# Fitting a helical minibinder to the strands of a winged helix regulator

How does a helix grip a surface where small hydrophobic patches lie among charged side chains and exposed backbone? Covering the greasy patches is favorable, but each polar group cut off from water needs a new partner. This is the problem posed by the strands and loops of our target, a winged helix family transcriptional regulator from Lysobacter, possibly a single domain of it.

Target sequence: MGDLTLRTMTCPDPPLLVFDDIAIDLNGRRLLRAGEEQPLDPRAFAVLCLLARSPGQVFSPEEILDEVWGHRRVPPGAVGQIVGVLRAALGDDVHQPRYLHAVRGYGYRFDRPDG

Starting minibinder, 75 residues: SKKEIKKEGKKIFKMFLKNYETDPLIRQALEEAGNNPRRMKAAVQFIAVSKGYSKDLVKAAGDEGERVMKELLAQ

The predicted pose of the binder on its target:
């Protein structure tokens, strides 16, 4: 009976996401682009996982801090710096983004393209 | 040579298909790719990297996976 109080349906996150020339190995904590592993520190990978698991969802910098750091006492610009690192690793262009979008005034969104 | 690398890439992809039922890494990656050629390329490259193949062979195996999927979709 206690388990029925968790009425939200929790679907398992897919352990691997593939699109274009990108593979995000959520279990192995690896990002590959064009078959080559892209080095990411653990914090940057956690931000990538947060965003990529919920494509289309906008996360504010504060939400990203809460989910990945567990608190908000970080240097100014920490989230933006990590997003920049992720763009480089994904081969994304900040001026014509394909994967990581800054939603001005709100936060960041990950889009999974059809390819 | 490029010809030999391409030939080995084809063999690698065929080996992945042969081991589909018994290798959870292969099965997971190919199922995630579905019927999408670009995703198949990325999935095959992921498998090949995970199994320790060289960069040239990773690319060649991925190219073969993409080619095969495009061919199937054209039928």
């Amino acid at each position: 009976m206690g388990d029925l109080t968790l009425r939200t349906m929790t679907c398992p996150d897919p352990p691997l996401l593939v699109f274009d020339d990108i593979a995000i190995d959520l279990n192995g904590r690896r990002l590959l682009r064009a078959g080559e592993e892209q080095p990411l520190d653990p914090r940057a990978f956690a931000v990538l996982c947060l965003l990529a698991r919920s494509p289309g969802q906008v996360f504010s910098p504060e939400e990203i801090l809460d989910e990945v750091w567990g608190h908000r006492r970080v240097p100014p610009g920490a989230v933006g710096q990590i997003v920049g690192v992720l763009r480089a690793a994904l081969g994304d262009d900040v001026h014509q983004p394909r994967y990581l979008h800054a939603v001005r005034g709100y936060g960041y969104r990950f889009d999974r393209p059809d390819g | 040579s490029k010809k030999e690398i391409k030939k080995e890439g084809k063999k690698i992809f065929k080996m992945f298909l042969k081991n589909y039922e018994t290798d959870p890494l292969i099965r997971q990656a190919l199922e995630e790719a579905g019927n999408n050629p670009r995703r198949m390329k990325a999935a095959v490259q992921f498998i090949a990297v995970s199994k320790g193949y060289s960069k040239d062979l990773v690319k060649a195996a991925g190219d073969e996976g993409e080619r095969v999927m495009k061919e199937l979709l054209a039928q």

All structures and outcomes here are computed rather than measured, and each change in binding reflects how a structure prediction model rates that variant's interface. Every step modifies the best design so far, called the template. Target residues are marked as such, and all others belong to the binder.

## Step 1: E31R + R38K + R39F

E31, on helix 2, has no steady partner. On helix 3, R38 touches target D20, while R39 hydrogen-bonds to the backbone of target V18 and P113, near target R112. What follows from E31R + R38K + R39F?

Result: The modelled interface improves, and this becomes the template. F39 lies against target F19, D20, D114 and G115, K38 stays on target D20, and R31 finds no steady contact. Replacing a repulsive charge with an aromatic ring may outweigh the lost hydrogen bonds, though no substitution can be credited alone.

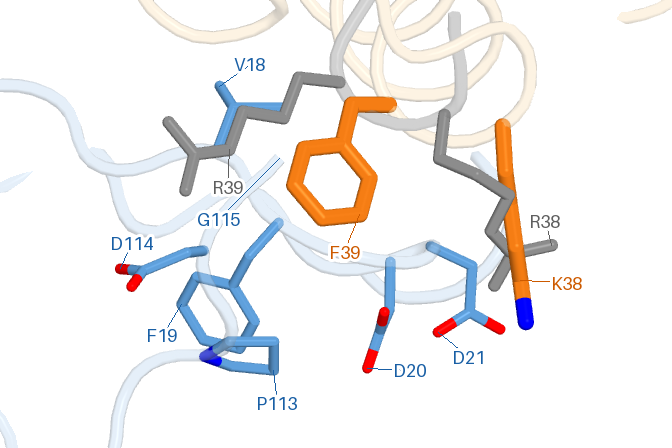
R39F and R38K beside target F19, D20, D114 and G115, with old side chains gray, new ones orange and target residues blue. Here and below, any dashes link polar atoms that lie close in one sampled model; some don't hold up in repeat predictions, and the text doesn't count them.

## Step 2: Q45Y

Q45, on helix 3, hydrogen-bonds to the backbone of target G35, in a loop. Does Q45Y suit that spot?

Result: It is expected to hurt, so Q45 stays. Tyrosine rests on target A34 and G35 without the hydrogen bond, apparently a poor exchange.

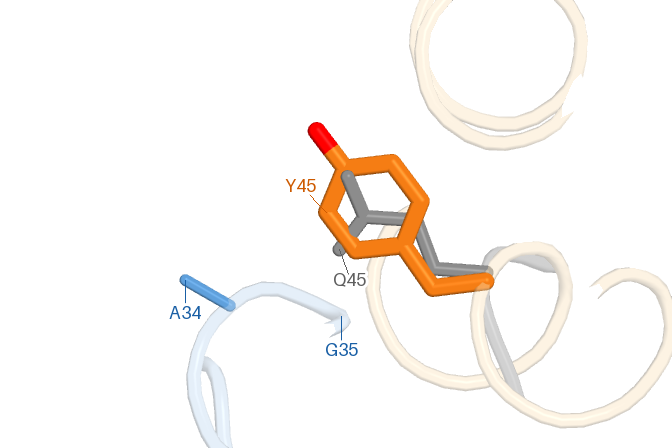
Q45Y beside target A34 and G35.

## Step 3: F46Y

F46, on helix 3, covers target L16, A23, D25 and L32 on the strands. What does the added hydroxyl of F46Y do?

Result: The modelled interface deteriorates, and F46 is kept. Tyrosine retains those neighbors and hydrogen-bonds to target D25. The new bond may not repay the cost of taking both polar groups out of water.

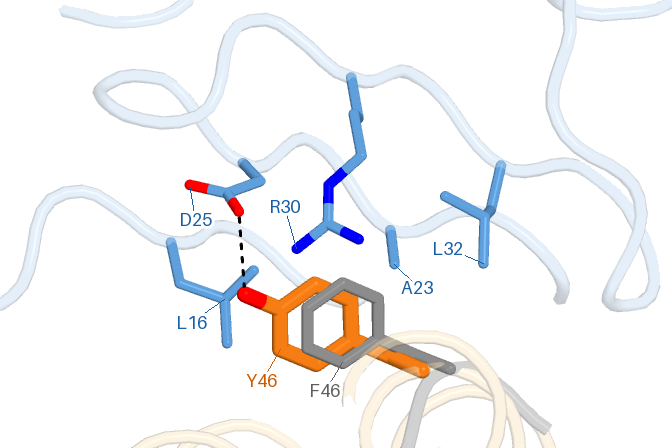
F46Y among target L16, A23, D25, R30 and L32.

## Step 4: Q28L + F39N + F46Y

Q28, on helix 2, touches target P15 and L16, F39 meets target F19 and nearby loops, and F46 covers the strands. How does Q28L + F39N + F46Y fare?

Result: The combination is predicted to be tolerated, with no clear gain, and the template stands. L28 keeps the same neighbors, N39 hydrogen-bonds to the backbone of target D20, and Y46 to target D25 and R30. Meanwhile binder E32 loses its links to target V18 and R112. Gains and losses plausibly cancel.

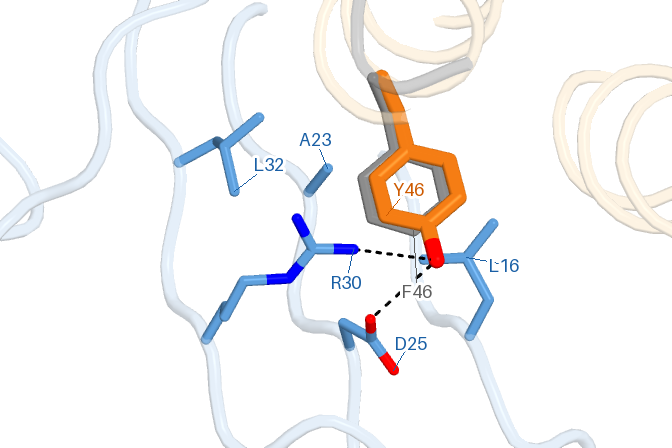
F46Y with target L16, D25, R30 and L32.

## Step 5: Q28L + E32T + Q45N

E32, on helix 2, forms a salt bridge with target R112 and hydrogen-bonds to the backbone of target V18. Q28 touches target P15 and L16, and Q45 bonds to target G35. What happens with Q28L + E32T + Q45N?

Result: By the model, binding is far less likely, and the variant is dropped. It has no reliable placement to inspect. The shorter T32 and N45 may fail to reach their polar partners.

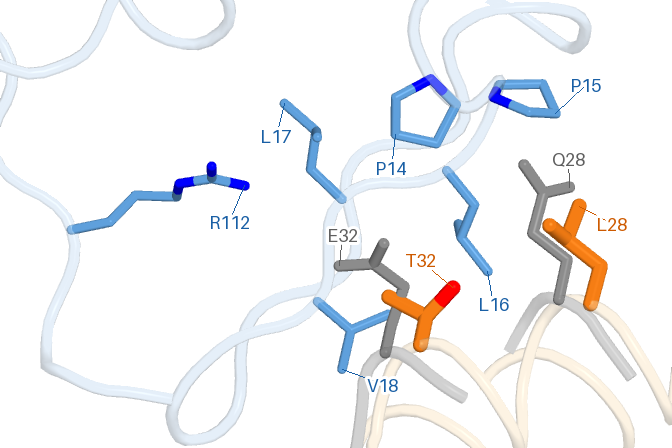
E32T and Q28L near target P15, L16, V18 and R112.

## Step 6: Q28F + K38H + A42Y

Q28 lies by target P15 and L16, K38 by target D20, and A42, on helix 3, against target D21. How does the site receive the rings of Q28F + K38H + A42Y?

Result: They are predicted to be severely damaging, and none is kept. The model cannot settle on a bound arrangement. Crowding is possible, but the three effects cannot be separated here.

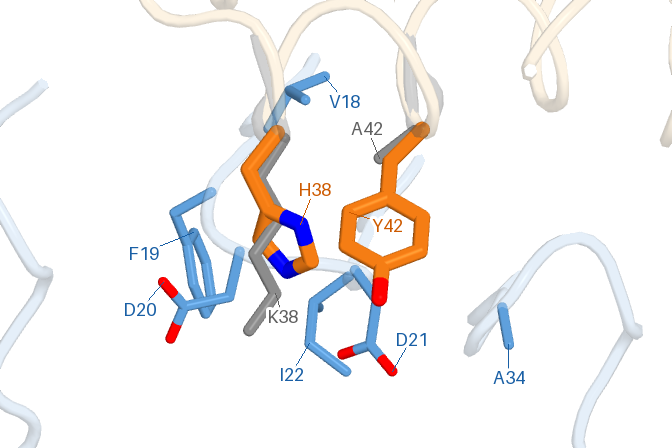
A42Y and K38H, overlaid on the template's pose, near target D20, D21 and I22.

## Step 7: E32R + V49L

E32 pairs with target R112, and V49, on helix 3, touches target L32. What should we expect of E32R + V49L?

Result: The modelled interface deteriorates sharply, leaving the template unchanged. The binder's position becomes uncertain. Reversing the charge beside target R112 is a likely cause, although the larger leucine may contribute.

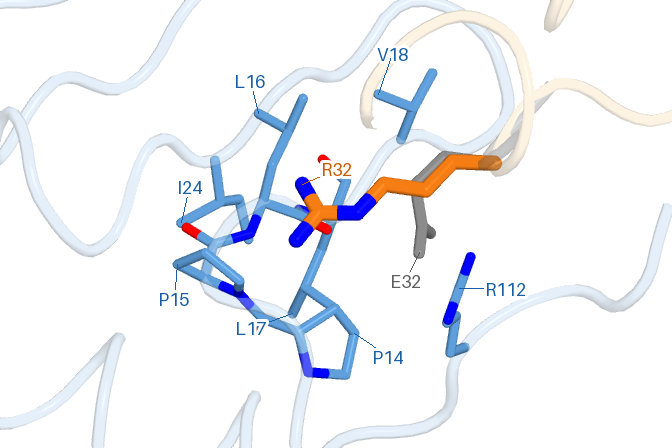
E32R, overlaid on the template's pose, near target L16, V18 and R112.

## Step 8: A42W + F46Y

A42 sits against target D21, one helical turn from where F46 meets the strands. Where does A42W + F46Y lead?

Result: The pair is expected to hurt greatly and is discarded. No dependable complex emerges. Since F46Y alone costs less, the bulky tryptophan probably adds to the harm.

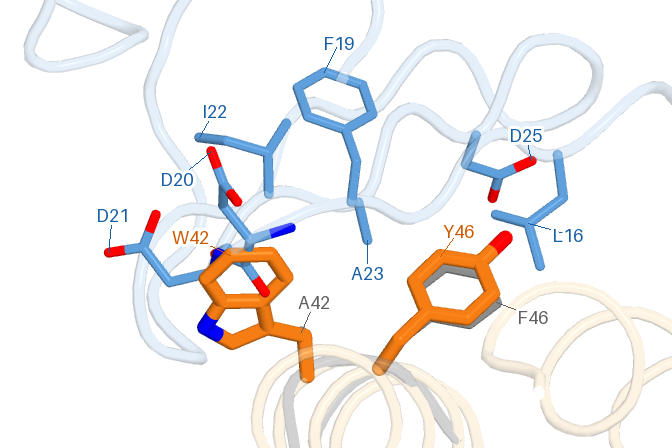
F46Y and A42W, overlaid on the template's pose, near target L16, D21, A23 and D25.

## Step 9: V58K

V58, on helix 4, only grazes target G35. What does V58K change?

Result: The design is much less likely to bind, by the model, so V58 stays. Its docking is unresolved, and so faint an original contact does not explain the loss. Perhaps lysine disturbs packing between the binder's own helices.

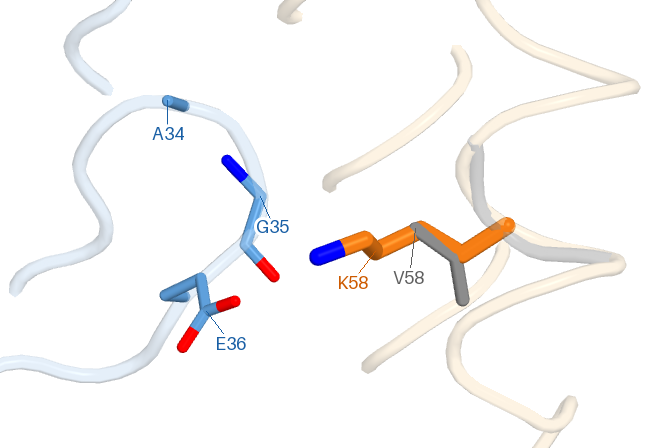
V58K, overlaid on the template's pose, near target A34, G35 and E36.

## Step 10: Q28E + A29T + A42E

Q28 touches target P15 and L16, its neighbor A29 brushes target L16 and V18, and A42 faces target D21. How does Q28E + A29T + A42E turn out?

Result: Heavy damage is predicted, and the template holds. The model finds no convincing fit. One plausible contributor is repulsion between E42 and target D21.

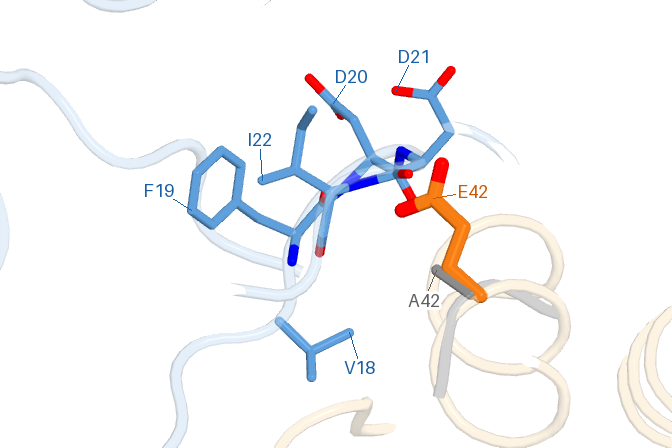
A42E, overlaid on the template's pose, near target D20, D21 and I22.

## Step 11: A29M + E32Q

A29 lies just within reach of target L16 and V18, and E32 offers its charge to target R112. What comes of A29M + E32Q?

Result: The modelled interface deteriorates greatly, and neither substitution is retained. Without a trustworthy complex, we can only infer why: glutamine cannot form the salt bridge, and methionine may crowd the strand.

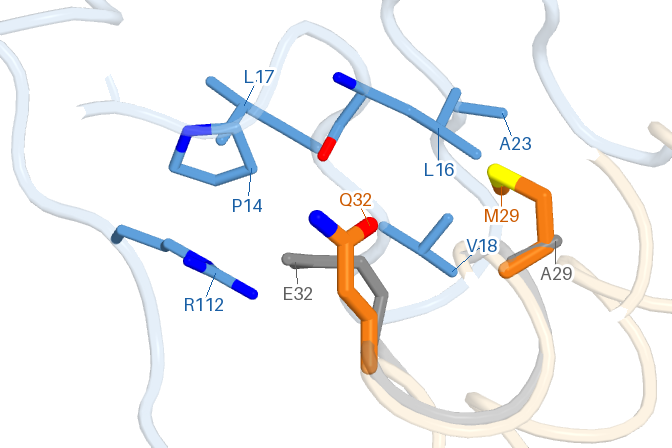
E32Q and A29M, overlaid on the template's pose, near target L16, V18 and R112.

## Step 12: V49H

V49 contacts target L32 through its small, branched side chain. How does V49H compare?

Result: The modelled interface improves greatly, giving a new template. H49 keeps target L32 and reaches target E37. Elsewhere F46 gains target R30 and Q28 gains target D13 and P14, although E32 loses its backbone hydrogen bond. A polar ring probably suits this border between hydrophobic and charged surface.

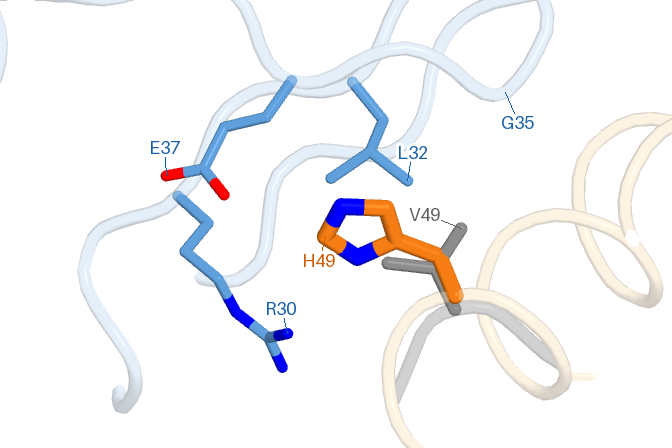
V49H beside target R30, L32, G35 and E37.

## Step 13: F46Q

F46 now spans target L16, A23, D25, R30 and L32, a mixture of nonpolar and charged residues. What is the effect of F46Q?

Result: It is predicted to be very damaging, and F46 remains. The binder no longer has a well-defined position. A flexible amide presumably cannot replace the ring's broad hydrophobic face.

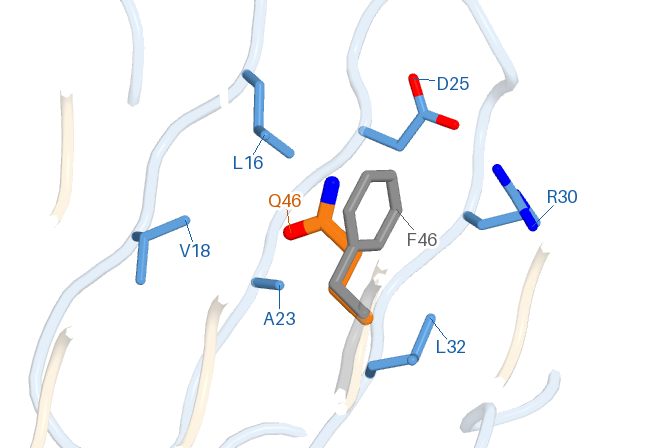
F46Q, overlaid on the template's pose, near target L16, A23, D25, R30 and L32.

## Step 14: Q28F + K38Y

Q28 now touches target D13, P14 and L16, hydrogen-bonding to the proline's backbone. K38 lies on target D20, near the like charge of target R98. Does Q28F + K38Y help or hurt?

Result: It is expected to hurt badly and is set aside. The bound geometry is too uncertain to read. Either ring might be too bulky for the neighboring loops.

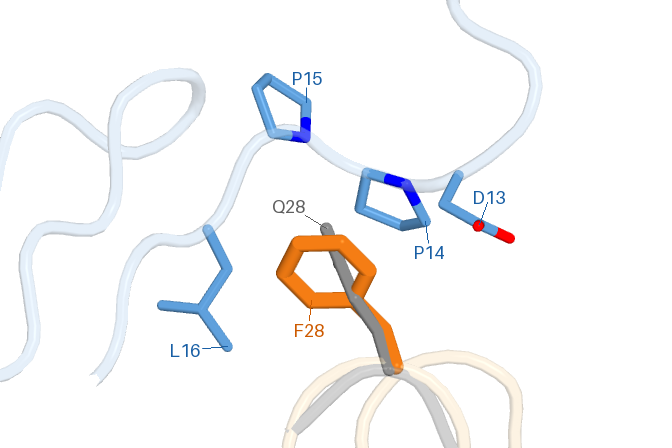
Q28F, overlaid on the template's pose, near target D13, P14, P15 and L16.

## Step 15: F39S + Q45M + H49Q

F39 meets target F19, D20, D114 and G115, Q45 bonds to target G35, and H49 touches target L32 and E37. What about F39S + Q45M + H49Q?

Result: Binding becomes far less likely, by the model, and the template is unchanged. S39 hydrogen-bonds to the backbone of target V18, and Q49 to target R30. M45 touches target A34 and G35 without a hydrogen bond, and F46 loses target R30. The new bonds seem unable to make up for the lost ring packing and glutamine bond.

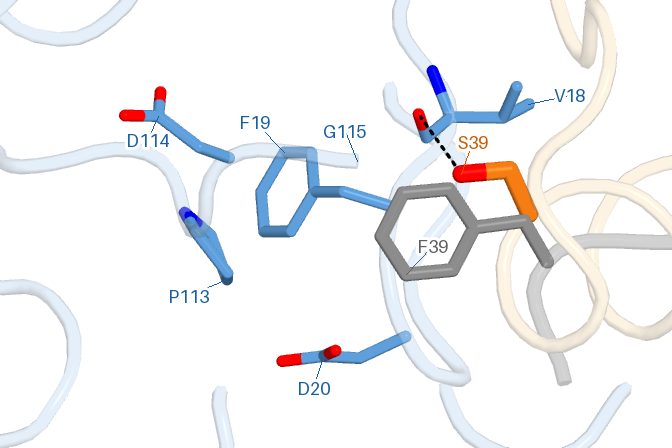
F39S near target V18, F19, D20, D114 and G115.

## Step 16: N36L + A43S + S50F

N36, in a loop, touches target G115. On helix 3, A43 meets target V18 and S50 hydrogen-bonds to target R30. What does N36L + A43S + S50F bring?

Result: The modelled interface deteriorates severely, so the set is rejected. The binder docks differently, with F50 against target D41, R43, A44, W69 and I82, S43 bonded to the backbone of target P76, and L36 unpartnered. The substitutions may spoil the original fit, and the new contacts evidently do not compensate.

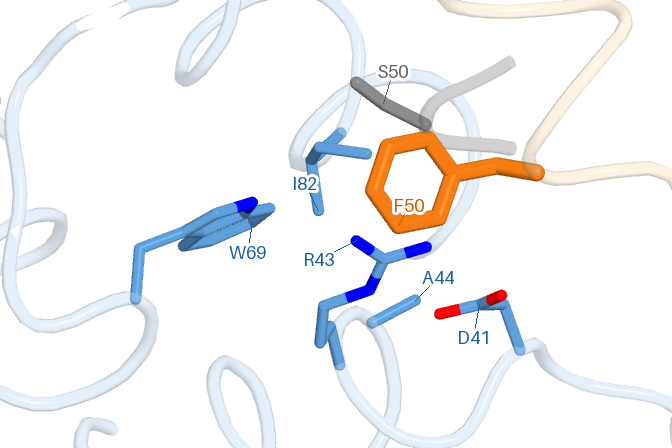
S50F near target D41, R43, A44, W69 and I82, with the earlier binder overlaid on the variant's pose.

## Step 17: A42Y

A42 presents a methyl group to target D21. What does A42Y do on its own?

Result: A large loss in binding is predicted, and alanine stays. No credible docking remains. This substitution is sufficient for the damage, which suggests that there is little room here.

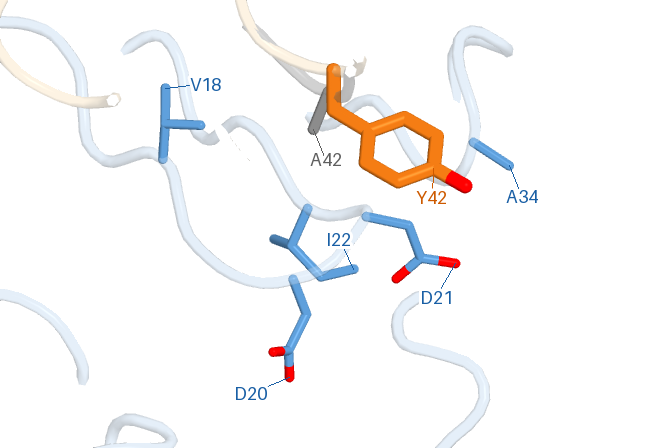
A42Y near target V18, D20, D21, I22 and A34.

## Step 18: Q28A + V58I

Q28 lies along target D13, P14 and L16 with a backbone hydrogen bond, while V58 skims target G35. How does Q28A + V58I fare?

Result: The pair is expected to help and enters the template. A28 touches only target P14, and I58 still just skims target G35. E32 regains target L17 and its bond to the backbone of target V18, while H49 hydrogen-bonds to target R30. A smaller residue at 28, altered packing at 58, or both may let the helices seat better.

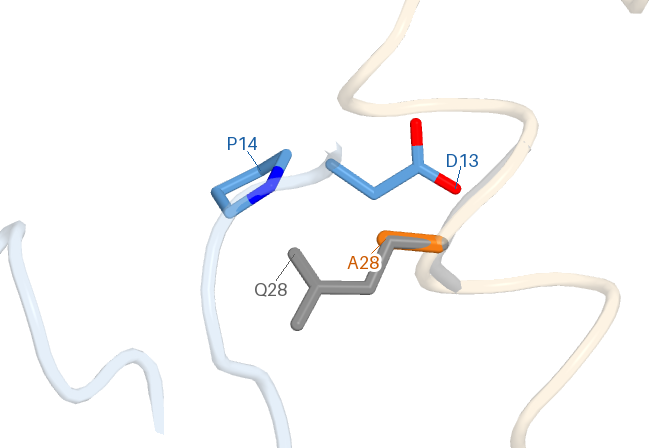
Q28A near target D13 and P14, with the earlier binder overlaid on the variant's pose.

## Step 19: A28L + F39Y + F46Y

A28 touches target P14, F39 reaches target F19, D20, D114 and G115, and F46 covers the strands. What follows from A28L + F39Y + F46Y?

Result: The variant is less likely to bind, by the model, and is not adopted. L28 touches target P15 and L16, Y39 loses target D114 and G115, and Y46 bonds to target D25 but leaves target R30. Binder R27 loses a salt bridge to target D13, and E32 its backbone bond. Larger side chains may unseat the helices, with the hydroxyl at 46 again a possible cost.

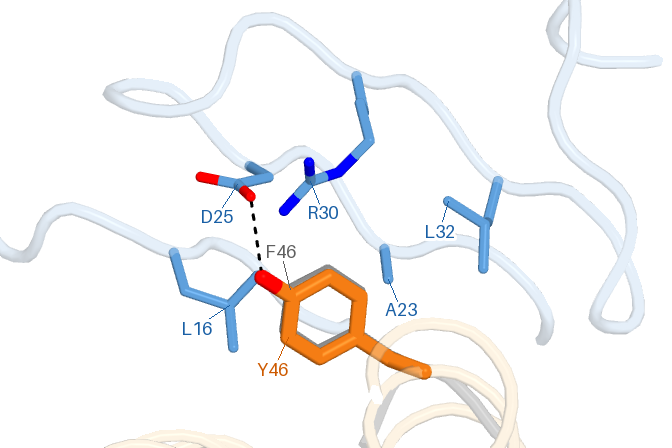
F46Y beside target L16, A23, D25, R30 and L32.

## The resulting design

The best design comes from step 18 and carries Q28A + E31R + R38K + R39F + V49H + V58I. Its modelled interface is confident and greatly improved over the start. In this complex, R27 and R31 both form salt bridges with target D13.

Final sequence: SKKEIKKEGKKIFKMFLKNYETDPLIRAALREAGNNPKFMKAAVQFIAHSKGYSKDLIKAAGDEGERVMKELLAQ

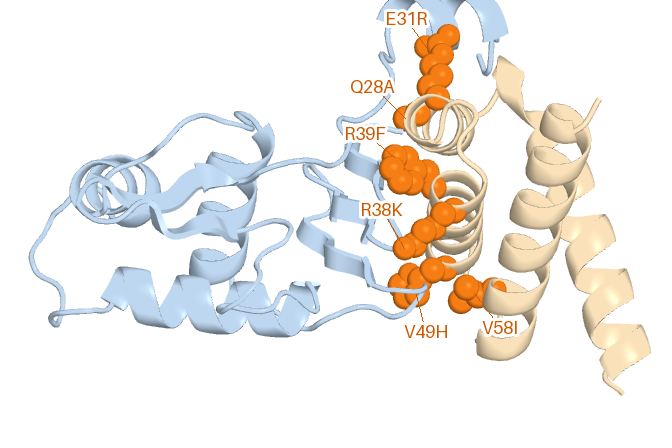
The whole final complex, with the target pale blue, the binder pale orange and side chains that differ from the start as orange spheres.

## What does this target want from a binder?

The predictions favor rings at particular places on helix 3. Phenylalanine at 46 covers the strands around target L16 and L32 and is preferred to tyrosine and, by far, to glutamine. Histidine at 49, beside target R30, L32 and E37, gives the clearest gain from a single substitution. Phenylalanine also appears to suit 39, though it is only tested in combination. Between these rings, the model prefers a small alanine at 42 and a glutamine at 45 that bonds to the backbone of target G35.

On helix 2, the favored design keeps glutamate at 32 for target R112 and the backbone of target V18, with alanine at 28. It also keeps serine at 50 for target R30 and a hydrophobic residue at 58. The evidence for 28, 32 and 50 comes only from combined substitutions.

The predictions argue against bulk at 42, tyrosine at 45 and lysine at 58, and more tentatively against an acid at 42 or removing the acid at 32. They also caution against valuing a new hydrogen bond for its own sake: on this mixed surface, one seems to pay only when the surrounding fit is preserved and the cost of leaving water is met.